The target is a DUF7674 domain-containing protein from Enterobacterales, possibly a single domain of a longer chain. The site is a mostly helical surface where acidic side chains lie alongside a hydrophobic patch, and the binder is a nanobody of 121 residues.

Target sequence: MTIDYSIDELKERFPTFEETYDGEDEPYLIYGAFGSYALDIINIFMLDEVAPQNYFYSNLREGGLNKDTIRTEAVKIFNYIDELFLKKNSDLQDILNTCLFEALMGNDYSYNLARKYFSKDTYNHYLAVTKRVI

Starting nanobody: QVQLVESGGGVVQPGRSLRLSCAASGFTSSIVALGWYRQAPGKQRELVARIIILTDRKNYADSVKGRFTISRDNSKNTMYLQMNSLKPEDTAVYYCAAITRDASRRFERYWGQGTQVTVSS

Co-folded model of the target and the binder:
Amino acid sequence: MTIDYSIDELKERFPTFEETYDGEDEPYLIYGAFGSYALDIINIFMLDEVAPQNYFYSNLREGGLNKDTIRTEAVKIFNYIDELFLKKNSDLQDILNTCLFEALMGNDYSYNLARKYFSKDTYNHYLAVTKRVI
Amino acid sequence: QVQLVESGGGVVQPGRSLRLSCAASGFTSSIVALGWYRQAPGKQRELVARIIILTDRKNYADSVKGRFTISRDNSKNTMYLQMNSLKPEDTAVYYCAAITRDASRRFERYWGQGTQVTVSS
Repeated sequence: MTIDYSIDELKERFPTFEETYDGEDEPYLIYGAFGSYALDIINIFMLDEVAPQNYFYSNLREGGLNKDTIRTEAVKIFNYIDELFLKKNSDLQDILNTCLFEALMGNDYSYNLARKYFSKDTYNHYLAVTKRVI
Repeated sequence: QVQLVESGGGVVQPGRSLRLSCAASGFTSSIVALGWYRQAPGKQRELVARIIILTDRKNYADSVKGRFTISRDNSKNTMYLQMNSLKPEDTAVYYCAAITRDASRRFERYWGQGTQVTVSS
């Protein structure tokens, strides 16, 4: 499956991300931006669990996300990353490592979500590439 | 102050070889990918070859596989494109490119000025 096909799928599955992204379809640019988007969603999701009254997601609200849809969006992101990894394509794995797994390691809460929503193979790869010691 | 400077372009006959060089300087962000692109008259700029910095893996366009080799010198900030068995359809302006990630996780692509390669009998 080509990288061009995966970019088309990304845009179809994440319309809120697509609406905010104004860059080129160069794989490392768009997936780099998607990694930042994923981290933002996870940060908001984490705040909802810890301190609900502290939600600061005004930018994402303009994109149509709210408290009820943030959790669904986070789950969609992790399921999508898992699907990409399970294709076992070396070029997609390079993108995942550089753009997504590196972004997710910036938030320790992401490891809790990864343990829950990634398949075993994807989770073990995530730990290995981010050098997480459990 | 980021700079990418290509060199090594020229006019050659079909079947000959050229080696392009790209000198990089002034980068304060992490480089995540280095590559060569080309643009023929009236066509869109297309990827020719790329190095993924994290893994040192290389990608090639199908049209150049087996003929072109991308490389870099670890002791220099220099990337190369060895172009063998050149064809008239390889005629284009060749651009060096770098993709970076800054501390705020912004990804950007930087271009060189380009070097002309002309393959003509």

Residues are numbered sequentially along each chain, not by an antibody scheme. At the outset, the nanobody's CDR2 faces target E26, Y28, D91 and D94, while CDR3 reaches from target E24 across L29 and C99 to E102. CDR1 touches target T98. All structures and outcomes here come from computation, not from experiment. Each candidate is built from the best design so far, called the reference, and compared with it. Replacements always refer to the nanobody.

The first candidate carries R105->N in CDR3, which in this model appears to leave the nanobody better at binding the target. The arginine forms a salt bridge with target E102 and rests against A103. Asparagine gives these up, keeps the backbone hydrogen bond to target S36, and adds a side-chain bond to the same serine. A short polar group may suit this spot, especially as binder R101 already pairs with E102. This candidate becomes the reference.

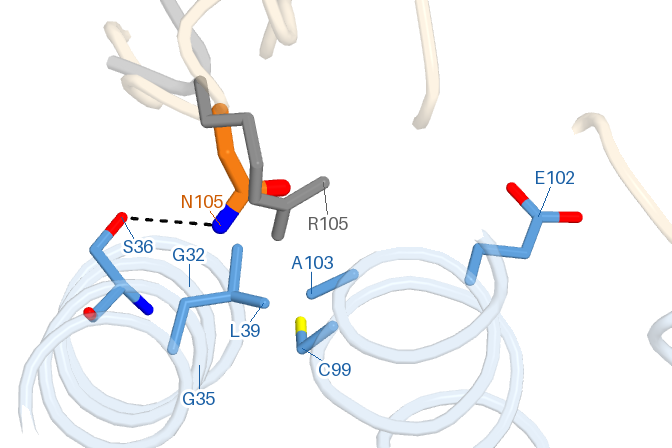
R105->N near target S36, E102 and A103, with the old side chain in gray, the new one in orange and target residues in blue. The close-ups each come from a single predicted structure, whose polar contacts are dashed; the text goes by what most predictions agree on, which may be fewer bonds.

Predicted affinity after I52->T in CDR2: reduced. Isoleucine lies against target Y28 and D94. Threonine hydrogen-bonds to both but no longer packs against the tyrosine, which binder A33 now touches. Binder L54 also leaves target N97, and binder R57 and N59 lose their links to D91. The new hydrogen bonds apparently do not repay these losses, so I52 stays.

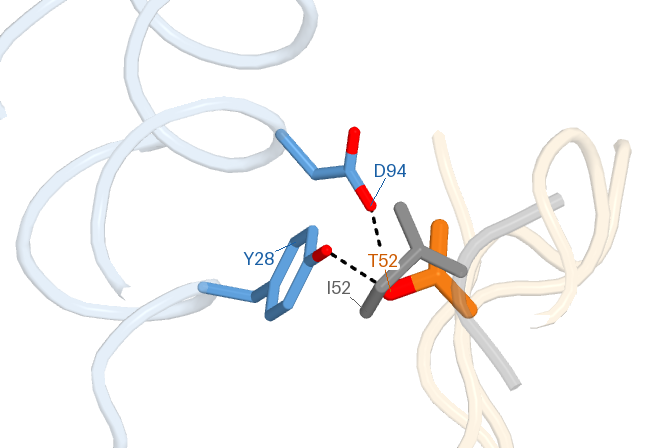
I52->T beside target Y28 and D94.

R57->K, also in CDR2, is predicted to weaken binding. Lysine preserves the salt bridges to target D91 and D94 and hydrogen-bonds to S90, where arginine only packs. Elsewhere, however, binder Y37 loses a hydrogen bond to target E26, and binder I52 and L54 lose contact with D94 and N97, respectively. Keeping the charge seems insufficient to preserve the surrounding fit, and the reference stands.

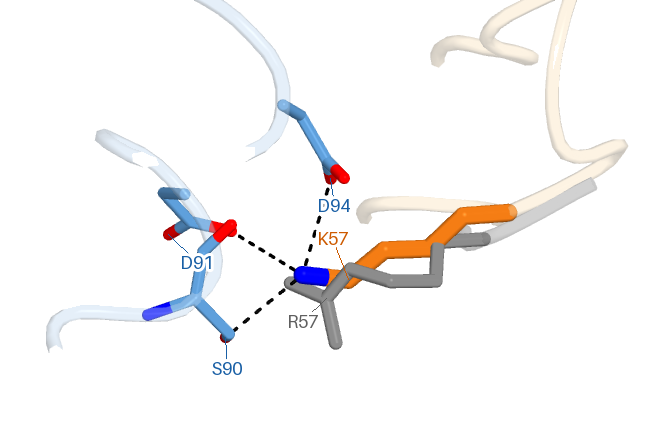
R57->K with target S90, D91 and D94.

The next candidate combines N105->F and F107->I in CDR3, and in the model it appears far worse at binding. In the reference, N105 bonds to target S36 while F107 nestles among target L29, G32, T98 and C99. The candidate has no reliably predicted arrangement on the target. Losing either the polar group or the ring at 107 could be responsible, and neither replacement is kept.

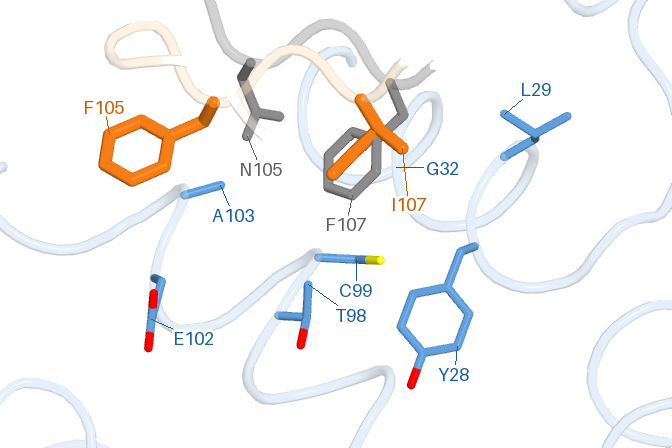
N105->F and F107->I near target L29, G32, T98, C99 and E102.

Expected affinity after R57->N: greatly reduced. Asparagine offers a hydrogen bond to target D94 in place of salt bridges to D91 and D94. In CDR3, F107 also parts from target L29, and R109 loses its salt bridge to target E26. The drop exceeds that with lysine, suggesting that charge and reach matter beside these aspartates. R57 remains.

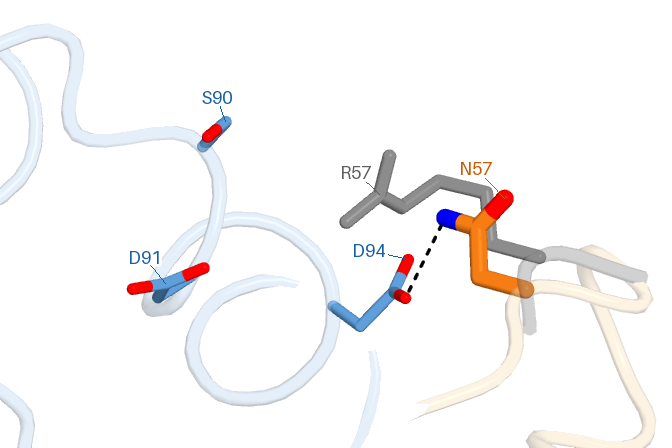
R57->N with target S90, D91 and D94.

Together, I31->P in CDR1 and I52->V in CDR2 improve predicted binding. Position 31 has no lasting contact with the target before or after. Valine, unlike the similarly sized threonine, preserves the packing against both target Y28 and D94, while target L29 gains contact with binder I99 and loses it with F107. Proline might stiffen its loop, but the gain cannot be assigned to either replacement alone. Both enter the reference.

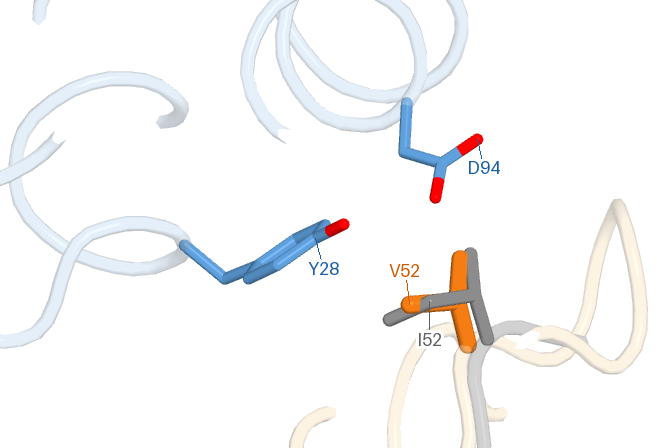
I52->V beside target Y28 and D94.

In this model, R57->Q with N59->G appears to leave the nanobody much worse at binding. These CDR2 positions serve the same acidic patch: R57 pairs with target D91 and D94, and N59 hydrogen-bonds to D91. With the charge gone from one and the side chain from the other, no dependable complex emerges. Their separate effects are unknown, and both are discarded.

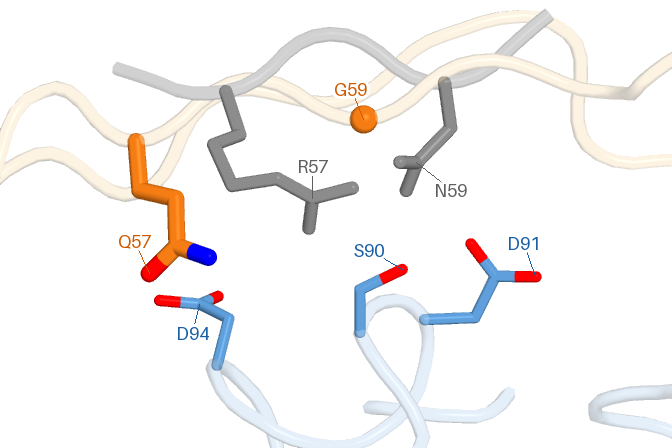
R57->Q and N59->G near target S90, D91 and D94.

Computed affinity after R50->I in CDR2: sharply reduced. The arginine forms a salt bridge with target E26 and leans on Y28. Isoleucine is hydrophobic but cannot pair with a carboxylate, which may be why the nanobody can no longer be placed with confidence. The reference keeps R50.

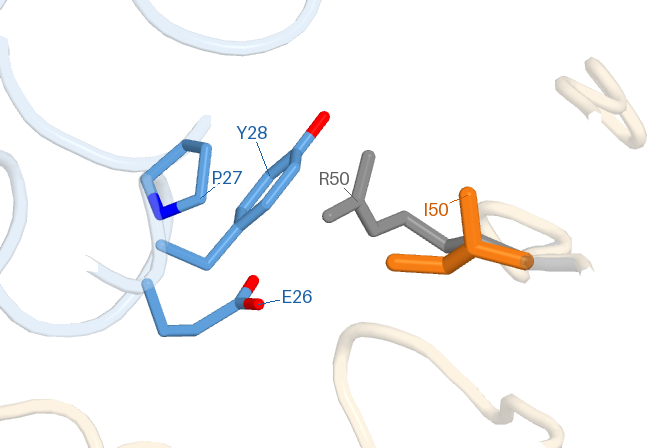
R50->I, laid onto the reference pose, near target E26, P27 and Y28.

R101->Q in CDR3 is predicted to weaken binding severely. R101 hydrogen-bonds to the backbone of target T98 and forms a salt bridge with E102. Glutamine can donate hydrogen bonds, but it is shorter and neutral, and the candidate finds no convincing position on the target. The charge pair is plausibly what is missed, and the replacement is dropped.

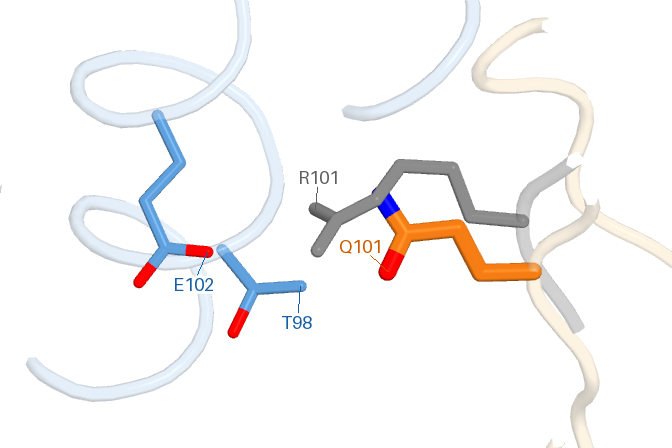
R101->Q beside target T98 and E102.

As modelled, I99->V in CDR3 leaves the nanobody far worse at binding. Isoleucine fits against target E26, Y28 and L29, whereas valine, one carbon smaller, only grazes L29. The nanobody shifts: its framework Y37 now packs against target E26 and L29, and its R45 pairs with E24. Meanwhile binder V32 leaves target T98, and binder V52 and T55 leave D94. The isoleucine's bulk seems to help seat the whole interface, and it is retained.

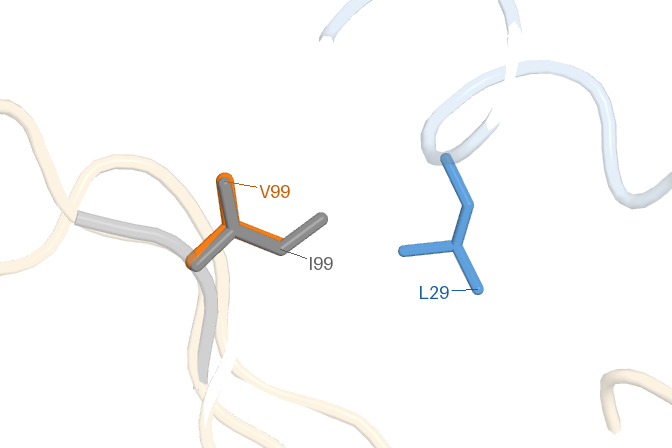
I99->V beside target L29, with the old binder laid onto the new pose.

Predicted affinity after R101->V: greatly reduced. Valine's small nonpolar side chain can reproduce neither the bond to the target T98 backbone nor the salt bridge to E102. The model yields no trustworthy complex, and the reference is unchanged.

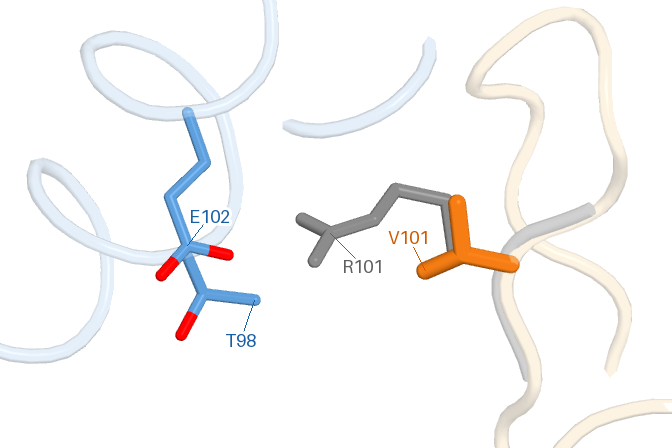
R101->V, laid onto the reference pose, beside target T98 and E102.

R50->N weakens modelled binding by a wide margin. Arginine's contacts with target E26 and Y28 give way to an uncertain placement of the nanobody. Since polar asparagine fares poorly just as nonpolar isoleucine does, this position probably calls for length and positive charge. R50 stays.

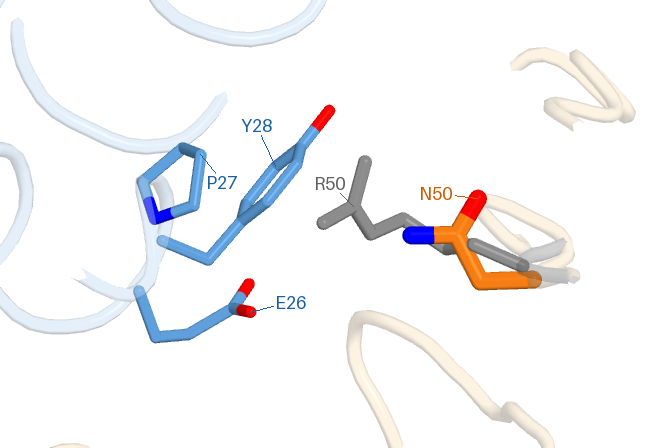
R50->N, laid onto the reference pose, near target E26, P27 and Y28.

In this model, F107->Y appears to leave the nanobody about as good at binding as before. The ring still sits against target G32 and C99, and tyrosine adds a hydrogen bond to the T98 backbone. Binder L54 gains contact with target E102, while binder T55 loses its bond to D94. Gains and losses may cancel, and the reference keeps phenylalanine.

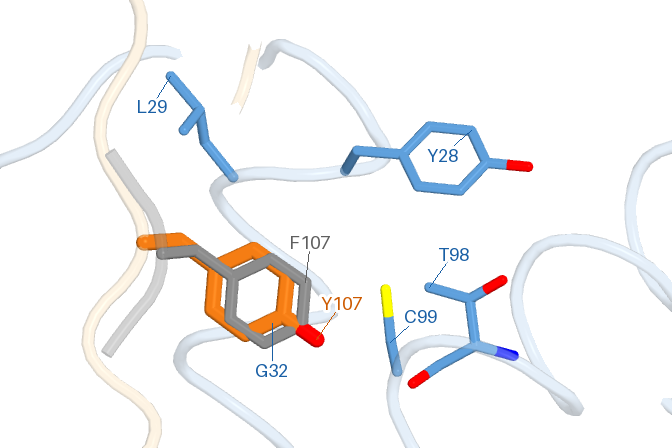
F107->Y among target Y28, L29, G32, T98 and C99.

Expected affinity after R101->T: far lower. No well-defined complex is predicted. Threonine has a hydroxyl, but it is probably too short to take over arginine's bond to target T98, and it has no charge for E102. The candidate is set aside.

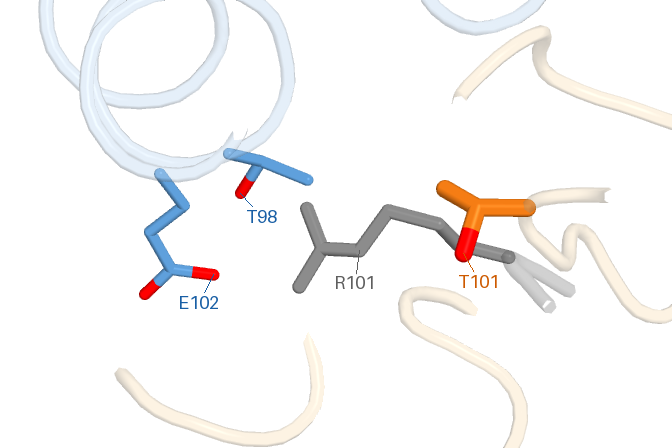
R101->T, laid onto the reference pose, beside target T98 and E102.

R101->W is computed to weaken binding greatly. Tryptophan supplies bulk and a hydrogen-bond donor where arginine meets target T98 and E102, yet its binding geometry is unresolved. Neutral side chains of very different sizes all fare poorly here, which points to arginine's charge, perhaps together with its shape. R101 is retained.

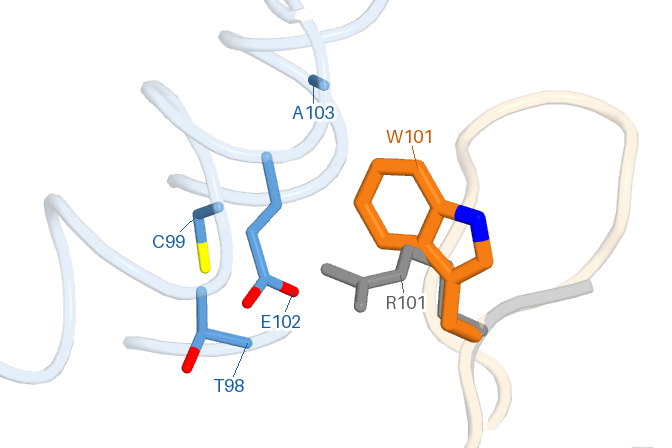
R101->W, laid onto the reference pose, near target T98, C99, E102 and A103.

In the model, T55->S in CDR2 appears to leave the nanobody better at binding. Both side chains carry a hydroxyl, and both residues hydrogen-bond to target D94; serine simply lacks a methyl group. The contacts do not explain the gain. The replacement is carried forward.

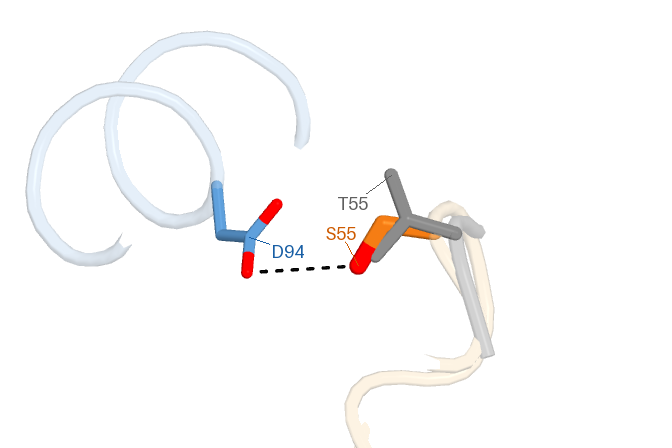
T55->S beside target D94.

This last candidate is the best overall, combining I31->P, I52->V, T55->S and R105->N. It is predicted to bind far better than the starting nanobody, through a confidently modelled interface.

Final nanobody: QVQLVESGGGVVQPGRSLRLSCAASGFTSSPVALGWYRQAPGKQRELVARIVILSDRKNYADSVKGRFTISRDNSKNTMYLQMNSLKPEDTAVYYCAAITRDASNRFERYWGQGTQVTVSS

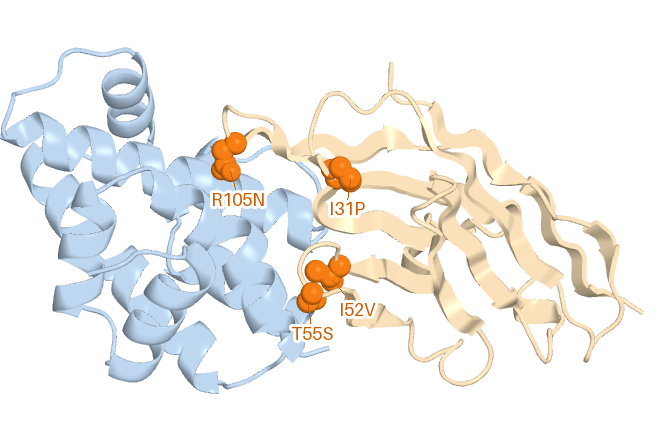
The final complex, with the target in pale blue, the nanobody in pale orange and the side chains that differ from the start as orange spheres.

Against this target, the predictions favor arginines facing the acidic groups: binder R50 at target E26, R57 at D91 and D94, and R101 at E102. Binder R109 likewise pairs with target E24 and E26, although no candidate tests it. The hydrophobic patch is best served by nonpolar side chains, with isoleucine at binder position 99 against target Y28 and L29, valine or isoleucine at 52 against Y28, and phenylalanine or tyrosine at 107 over G32 and C99. Small polar residues are favored at binder position 105, where asparagine meets target S36, and at 55, where serine meets D94. Proline at 31 is supported only in combination with valine at 52.

The predictions argue against neutral residues at binder positions 50, 57 and 101, and even against lysine at 57. They also disfavor shortening I99 or trading the packing at 52 for hydrogen bonds. Each salt bridge needs judging in its own setting, since the one made by binder R105 can be given up while predicted binding improves.